The surface this binder covers is a small nonpolar patch with charged edges, lying where two helices meet neighbouring strands in a transcriptional regulator of the ArsR family.

Target sequence: MKLEIICTRAEADQKQLERCRETLNETSKNIEEISRIMAMAGNEVRLKILFLLSQEKELCPCDFADILEMSVPAISQHIRKMKDVGVITSRRAGQTLFYSLLDKSSDILGKAFSNINDNRKVA

Starting binder, a helical miniprotein of 66 residues: PLSRSARRYYERFAALLRRLRRRGERREIEEFERTLARIMASEDDDEDIIDDIDILRQAANRRYLQ

Modelled complex:
Amino acid sequence: MKLEIICTRAEADQKQLERCRETLNETSKNIEEISRIMAMAGNEVRLKILFLLSQEKELCPCDFADILEMSVPAISQHIRKMKDVGVITSRRAGQTLFYSLLDKSSDILGKAFSNINDNRKVA
Amino acid sequence: PLSRSARRYYERFAALLRRLRRRGERREIEEFERTLARIMASEDDDEDIIDDIDILRQAANRRYLQ
């Protein structure tokens, strides 16, 4: 009698792969959006800006330039990228633009901010 | 093609930068000029272009005119 060894892992693998494909198909827009937000935070200058905004209600580009010791033209390019993706939003007060985090950015990046802030708690 | 509002903002700020450049702040002003050129070459909408110009203008005002 010849034992038929059908790869049970292959059958389980096929159902698992199909579930994974459907999951990605159903969540592709959310993954794309979160990927763009995470890409913005993956730059050290932009992560510093975002973390400062998590600690302060709002800041203007001159504030970032002073704090980070960078030129405003250099800061403005980072701000443009983050605003285009929808990571930050602006409010005009006279001739000054103040920037703040959108709620979804705080939600998505909150763990990163918490981990950054936790090192400060011991001091 | 730029809107009339964005063109007016550009022209006013470009004129300011030319005046400041003559006063000897050349290196810093060149960075402002390069960034302004990048803004104007973008495909961003009118409001975004104006906002970007205002960021630069406020910085120039704060640093050189106060």
């Amino acid at each position: 009698m010849k034992l038929e060894i059908i790869c049970t892992r292959a059958e389980a693998d096929q159902k698992q792969l199909e579930r994974c494909r459907e999951t990605l198909n159903e969540t592709s827009k959310n993954i794309e959006e979160i990927s763009r937000i995470m890409a913005m935070a993956g730059n050290e200058v932009r992560l510093k800006i975002l973390f400062l905004l998590s600690q302060e209600k709002e800041l203007c580009p001159c504030d970032f330039a002073d704090i980070l010791e960078m030129s405003v033209p250099a800061i403005s390019q980072h701000i443009r990228k983050m605003k285009d993706v929808g990571v930050i939003t602006s409010r005009r007060a006279g001739q000054t633009l103040f920037y703040s985090l959108l709620d979804k950015s705080s939600d998505i990046l909150g763990k990163a901010f918490s981990n950054i802030n936790d090192n400060r708690k011991v001091a | 093609p730029l809107s009339r509002s964005a063109r007016r903002y550009y022209e006013r700020f470009a004129a300011l930068l030319r005046r400041l450049r003559r006063r000897g702040e050349r290196r810093e002003i060149e960075e402002f000029e390069r960034t302004l050129a990048r803004i104007m070459a973008s495909e961003d909408d009118d409001e975004d272009i104006i906002d970007d110009i205002d960021i630069l203008r406020q910085a120039a005002n704060r640093r050189y005119l106060q």

On the target, Pro61, Val72, Pro73, Leu97 and Tyr99 form the patch, bordered by basic Arg80, Lys83 and Arg92 and acidic Asp63, Asp66 and Asp84. The binder lays its third helix across this surface, while its second helix meets the region around target Pro73. All structures here are predictions, and each verdict on binding is computed from their interfaces, not measured. Every trial makes one or more swaps in the reference, the best binder so far, which at first is the starting design.

The first trial swaps Ala59 to Trp in the binder's third helix, where the alanine rests against target Val72. Predicted affinity is much lower, and the binder has no reliable placement on the target. An indole ring probably needs far more room than the methyl group it replaces.

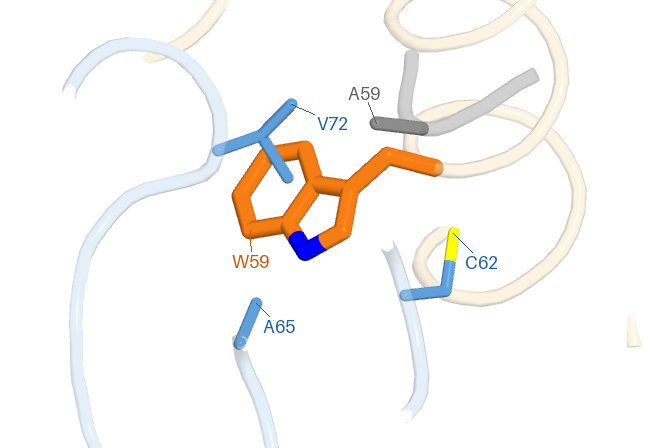
Ala59 to Trp beside target Cys62, Ala65 and Val72, with the old side chain gray, the new one orange and target residues blue. Each close-up shows one of several predicted models, with close polar atoms joined by dashes; the discussion ignores those that don't recur across predictions.

Trial 2 combines Phe32 to Tyr and Arg38 to Lys in the second helix with Asp52 to Lys in the third. The original residues respectively touch target Pro73, hydrogen-bond to Gln77 and form a salt bridge with Arg80. Predicted affinity falls sharply, and no dependable complex emerges. Facing an arginine with lysine could turn attraction into repulsion, although the swaps are not tested separately here.

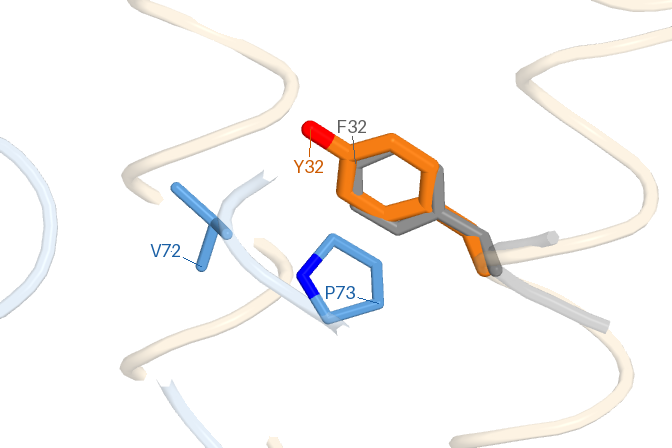
Phe32 to Tyr beside target Val72 and Pro73.

In trial 3 the swaps are Arg38 to Gln, Asp48 to Trp and Ile55 to Tyr. Arg38 bonds to target Gln77, Asp48 pairs with target Arg80 and Lys83, and Ile55 nestles among target Pro61, Leu97 and Tyr99. The variant has much lower predicted affinity and an uncertain position. Lost charge pairing and crowding of the nonpolar patch are both plausible causes.

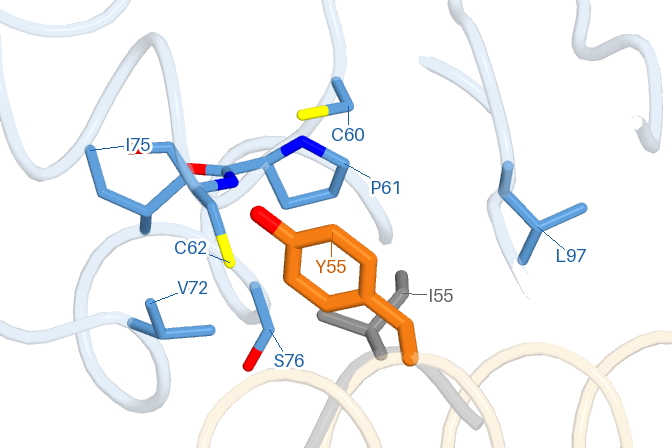
Ile55 to Tyr, overlaid on the reference pose, among target residues including Pro61, Val72 and Leu97.

Trial 4 alters the third helix with Ile49 to Thr, Asp52 to Ser and Asn61 to Asp. Ile49 grazes target Arg80, Asp52 forms a salt bridge with it, and binder Asn61 has no lasting partner. Predicted affinity is far lower, with no convincing bound arrangement. Serine cannot supply the charge of Asp52, which makes that swap a likely but unproven contributor.

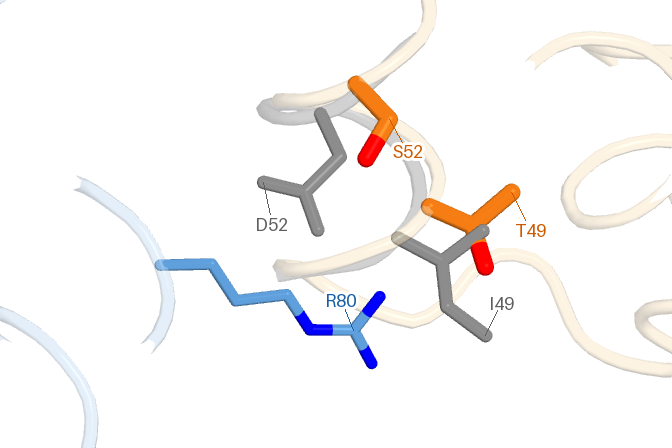
Asp52 to Ser and Ile49 to Thr near target Arg80.

Phe32 to Ala, Asp51 to Tyr and Asp52 to Gln make up trial 5. The phenylalanine lies on target Pro73, Asp51 pairs with target Arg92 and touches Leu97, and Asp52 pairs with target Arg80. A large drop in predicted affinity follows, and the binder cannot be placed with confidence. Removing a ring and neutralizing both acids probably weakens packing and electrostatic attraction together.

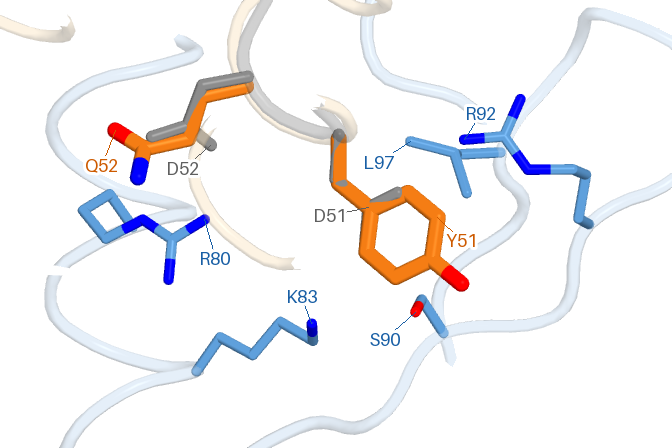
Asp51 to Tyr and Asp52 to Gln, overlaid on the reference pose, near target Arg80, Lys83, Arg92 and Leu97.

Trial 6 takes Phe32 to Tyr alone, adding a hydroxyl to the ring that covers target Pro73. Predicted affinity is higher, and this design becomes the reference. The tyrosine stays on the proline, while binder Gln58 gains contact with target Cys62 and binder Asp44 loses its salt bridge to target Arg80. Aromatic faces suit proline rings, but these contacts do not clearly explain the hydroxyl's benefit. The loss in trial 2 now points toward its lysine swaps.

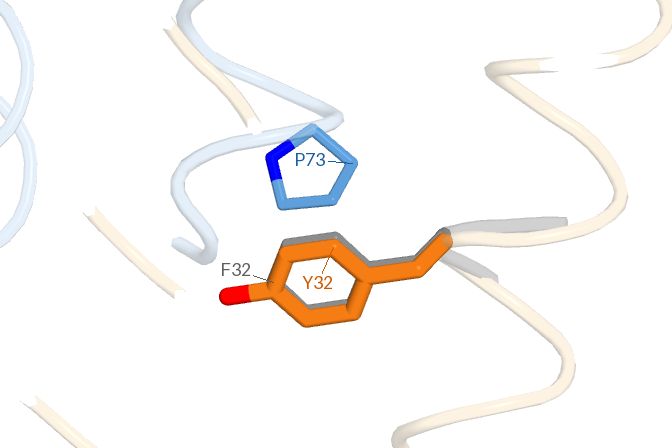
Phe32 to Tyr against target Pro73.

Trial 7 swaps Ala59 to Ile, at the contact with target Val72. Predicted affinity is much lower. The isoleucine meets target Pro61 and Ala65 instead, binder Tyr32 slips from target Pro73 to Val72, and binder Glu31 loses its hydrogen bond to target Ser71. The branched side chain seems to find room only by shifting the binder, at a cost that new contacts do not repay.

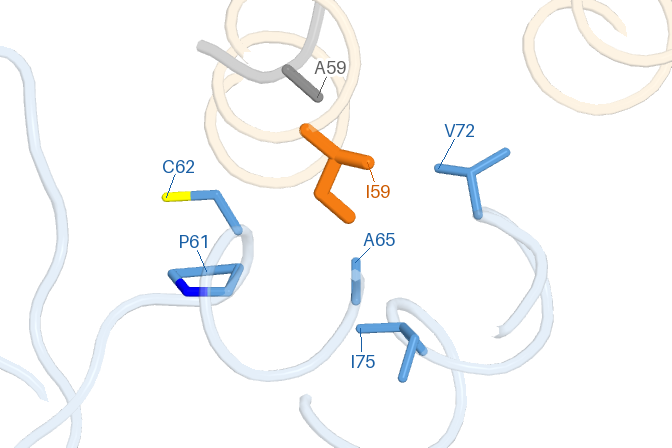
Ala59 to Ile among target Pro61, Cys62, Ala65, Val72 and Ile75.

In trial 8, Tyr32 to Val replaces the ring lying on target Pro73. The result is far lower predicted affinity and no trustworthy placement. Valine is nonpolar but short, and probably cannot cover the proline as phenylalanine and tyrosine do.

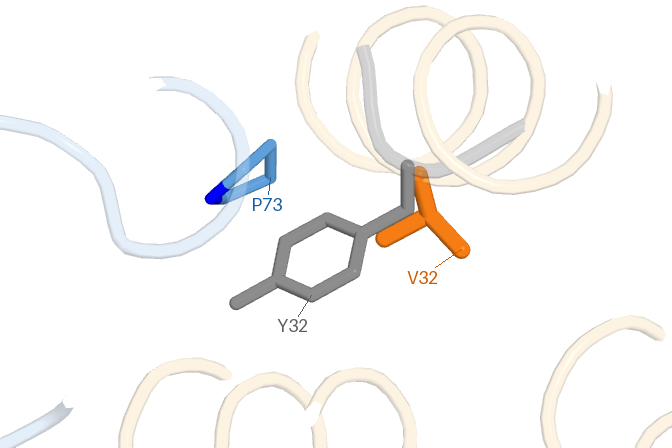
Tyr32 to Val, overlaid on the reference pose, beside target Pro73.

Trial 9 brings together Ala6 to Val, Glu47 to Gln and Ala59 to Gly. Of the old residues only Ala59 has a steady partner, target Val72. Predicted affinity is much higher, and all three swaps enter the reference. Val6 stays out of the interface, Gln47 brushes target Arg92, and Gly59 lightly meets target Cys62 and Val72. Binder Arg62 adds a salt bridge to target Asp63, and binder Asp44 regains one to target Arg80. Binder Asp48 gives up its backbone hydrogen bond with target Arg80 but escapes the like charge of target Asp84. Glycine usually destabilizes a helix, yet here it may let the helix settle closer. That fits the results with tryptophan and isoleucine, though glycine's share of the gain is not isolated.

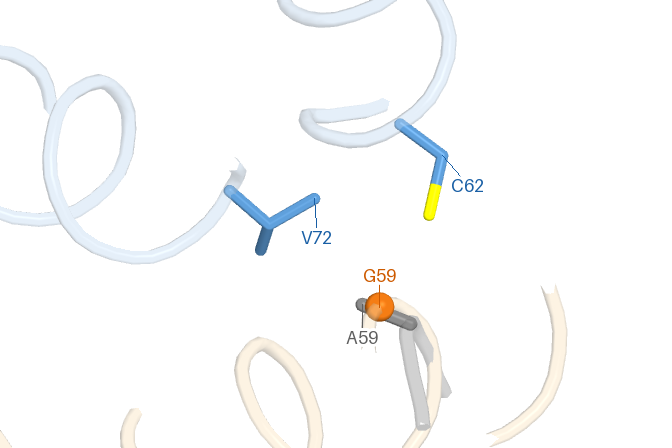
Ala59 to Gly beside target Cys62 and Val72.

Leu56 to Phe, in trial 10, changes another binder residue that leans on target Pro73. Predicted affinity is essentially unchanged, so the reference keeps leucine. Phenylalanine preserves the proline contact, and binder Arg63 reaches target Asp66 and the backbone of Met70. Meanwhile binder Ile55 parts from target Tyr99, so gains and losses may cancel.

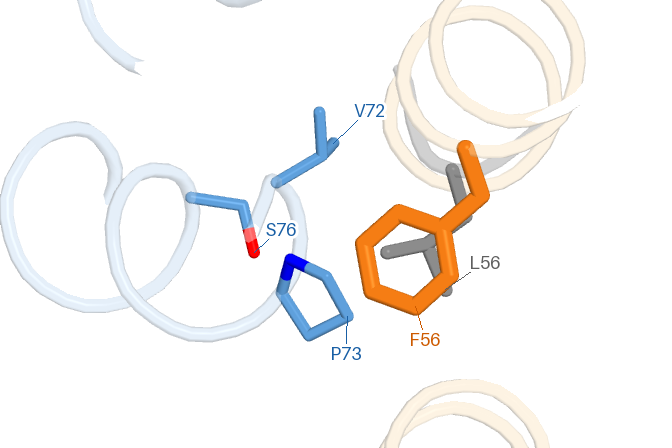
Leu56 to Phe near target Val72, Pro73 and Ser76.

Trial 11 swaps Asp51 to Phe, Gln58 to Tyr and Gly59 to Ile. Asp51 engages target Arg92 and Leu97, Gln58 hydrogen-bonds to target Thr96, and Gly59 skims target Cys62 and Val72. Predicted affinity drops steeply, leaving the binding geometry unresolved. Isoleucine at position 59 is costly on its own in trial 7, and losing a salt bridge may add to the damage.

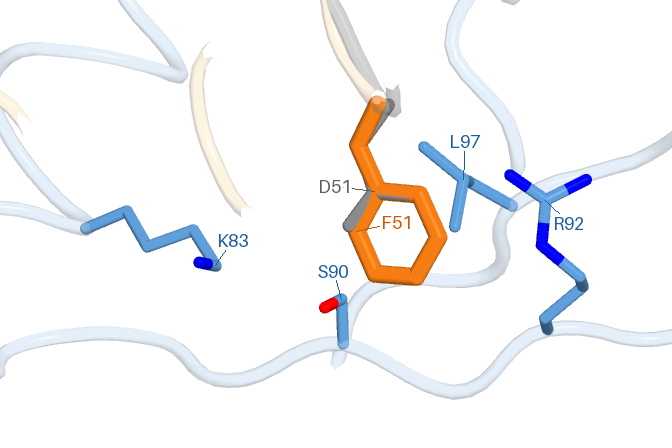
Asp51 to Phe near target Lys83, Ser90, Arg92 and Leu97.

Trial 12 changes Asp54 to Tyr, at another third-helix acid paired with target Arg92. Predicted affinity is lower. The tyrosine rests against target Gln95, a contact that apparently does not compensate for the salt bridge.

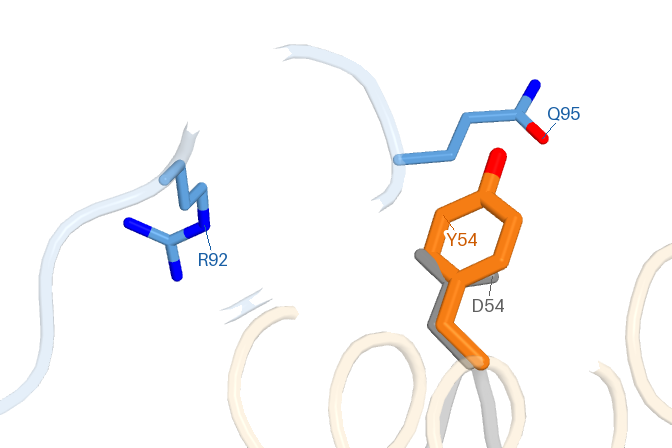
Asp54 to Tyr beside target Arg92 and Gln95.

Trial 13 joins Tyr32 to Glu, Ile55 to Thr and Arg57 to Leu. Tyr32 covers target Pro73, Ile55 spans target Pro61, Leu97 and Tyr99, and Arg57 just reaches target Gln95. This combination has much lower predicted affinity. Glu32 still touches target Pro73, but Thr55 retains only target Pro61, Leu57 has no stable partner, and binder Gln58 loses its bond to target Thr96. Smaller, more polar side chains at 32 and 55 probably cover the nonpolar patch poorly.

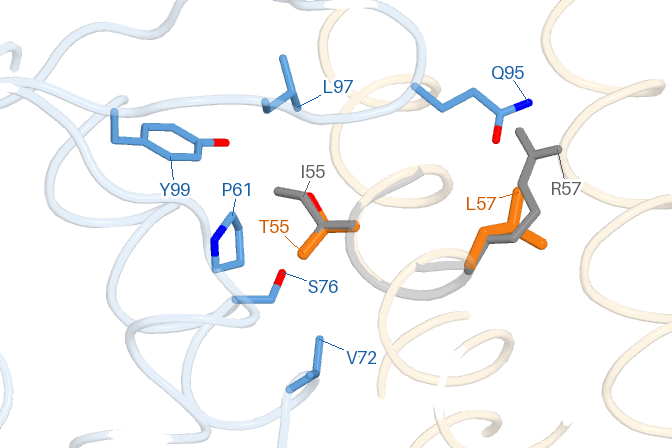
Ile55 to Thr and Arg57 to Leu with target residues including Pro61, Gln95, Leu97 and Tyr99.

In trial 14, Asp44 to Lys reverses a charge in the loop before the binder's third helix, where the aspartate pairs with target Arg80. Predicted affinity is higher, and the swap is carried into the reference. Lys44 forms a salt bridge with target Asp84, despite lying near the positive Arg80. Binder Ile55 adds contact with target Ser76, while binder Asp48 loses its bridge to target Lys83 and again approaches Asp84. Since binder Asp48 and Asp52 already engage the arginine, position 44 may be more useful as a partner for the target's acid.

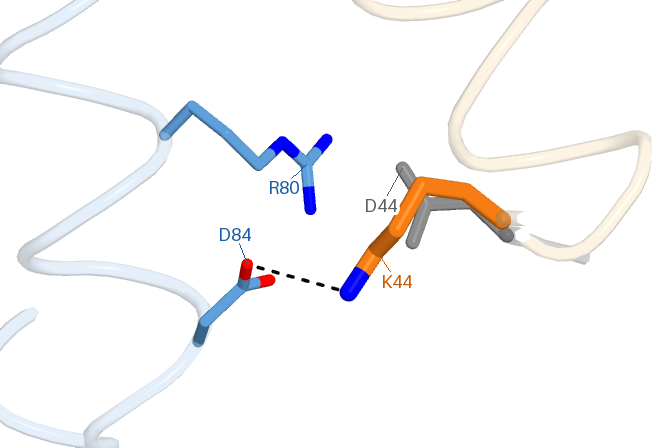
Asp44 to Lys beside target Arg80 and Asp84.

The swaps in trial 15 are Tyr32 to Ile, Arg57 to Leu and Arg62 to Asn. Tyr32 sits on target Pro73, Arg57 grazes target Gln95, and Arg62 lies against target Cys62 while pairing with Asp63 and Asp66. Predicted affinity is far lower, and no reliable complex forms in the model. Loss of the aromatic ring and loss of the charge facing the acidic edge could each contribute.

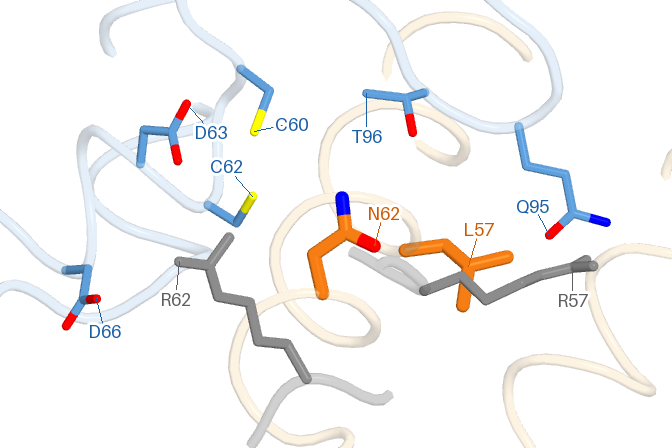
Arg62 to Asn and Arg57 to Leu near target residues including Cys62, Asp63, Asp66 and Gln95.

Trial 16 introduces Tyr32 to Leu, Arg38 to Tyr and Leu56 to Lys. Both Tyr32 and Leu56 contact target Pro73, whereas Arg38 now only brushes target Gln77. Predicted affinity is much lower and the binder's position uncertain. The likeliest reason is disrupted packing around the proline, which loses an aromatic neighbour and would acquire a charged one.

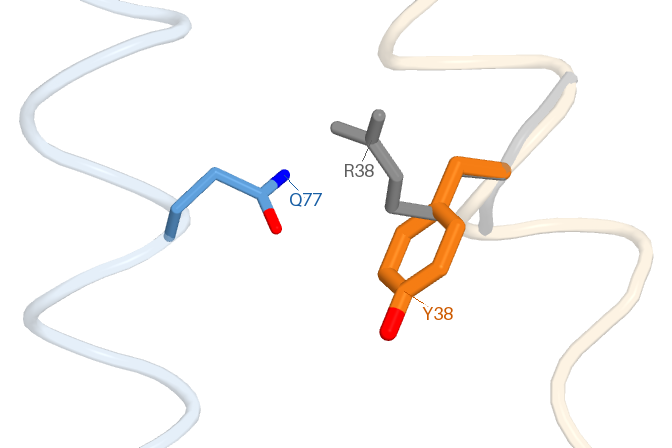
Arg38 to Tyr, overlaid on the reference pose, beside target Gln77.

Trial 17 swaps Ile55 to Trp, enlarging the side chain seated among target Pro61, Ser76, Leu97 and Tyr99. Predicted affinity falls a long way. The tryptophan loses target Leu97 but reaches Phe64, Val72, Ile75 and Ile79, and hydrogen-bonds to the backbone of Val72. These richer contacts do not explain the decline, although fitting so large a ring may strain the interface.

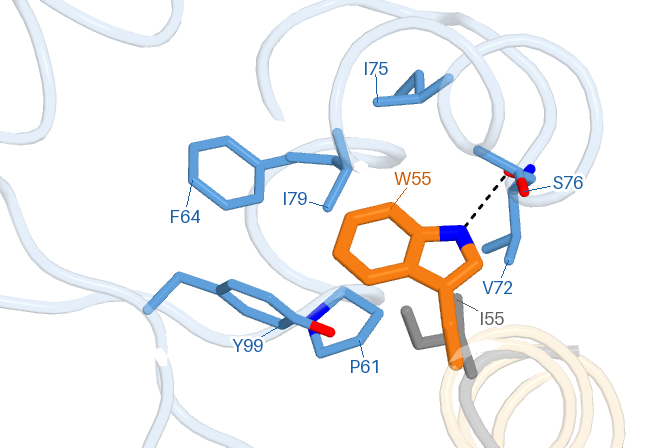
Ile55 to Trp among target Pro61, Phe64, Val72, Ile75, Ser76, Ile79 and Tyr99.

Ala14 to Lys, in trial 18, changes a residue of the binder's first helix that has no persistent contact with the target. Predicted affinity stays about the same, and the swap is not kept. Lysine finds no partner either, which probably explains why it matters so little.

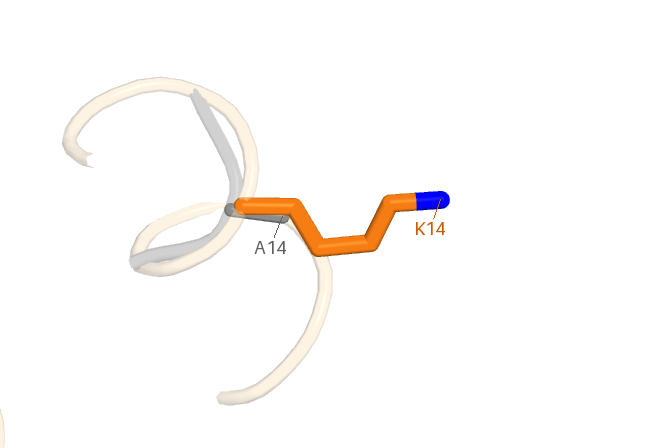
Ala14 to Lys, with no target residue close enough to be drawn.

The best design overall is the reference established in trial 14, with much higher predicted affinity than the start and a confidently modelled interface. It carries Ala6 to Val, Phe32 to Tyr, Asp44 to Lys, Glu47 to Gln and Ala59 to Gly.

Final sequence: PLSRSVRRYYERFAALLRRLRRRGERREIEEYERTLARIMASEKDDQDIIDDIDILRQGANRRYLQ

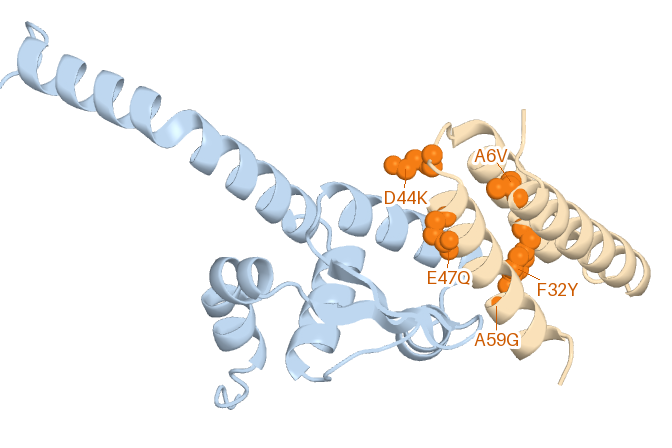
The final complex, with the target pale blue, the binder pale orange and side chains that differ from the start as orange spheres.

For this target, the predictions favor closely fitted nonpolar packing surrounded by matched charges. Target Pro73 is best covered by an aromatic ring at binder position 32, preferably tyrosine, with leucine or phenylalanine at 56 and with binder Glu31 and Thr35 alongside. Isoleucine at 55 suits the patch around target Pro61, Leu97 and Tyr99. Binder position 59 favors a very small residue, with glycine in the best design.

At the edges, the predictions favor acids at binder positions 48 and 52 for target Arg80, acids at 51 and 54 for target Arg92, lysine at 44 for target Asp84, and arginine at 62 for target Asp63 and Asp66. Among these charges only 44 and 54 are tested singly, so the others rest on modelled contacts and combined swaps. The changes predicted to weaken binding are bulk at 59, tryptophan at 55, loss of the ring at 32 and removal of the third-helix acids that pair with the target's arginines.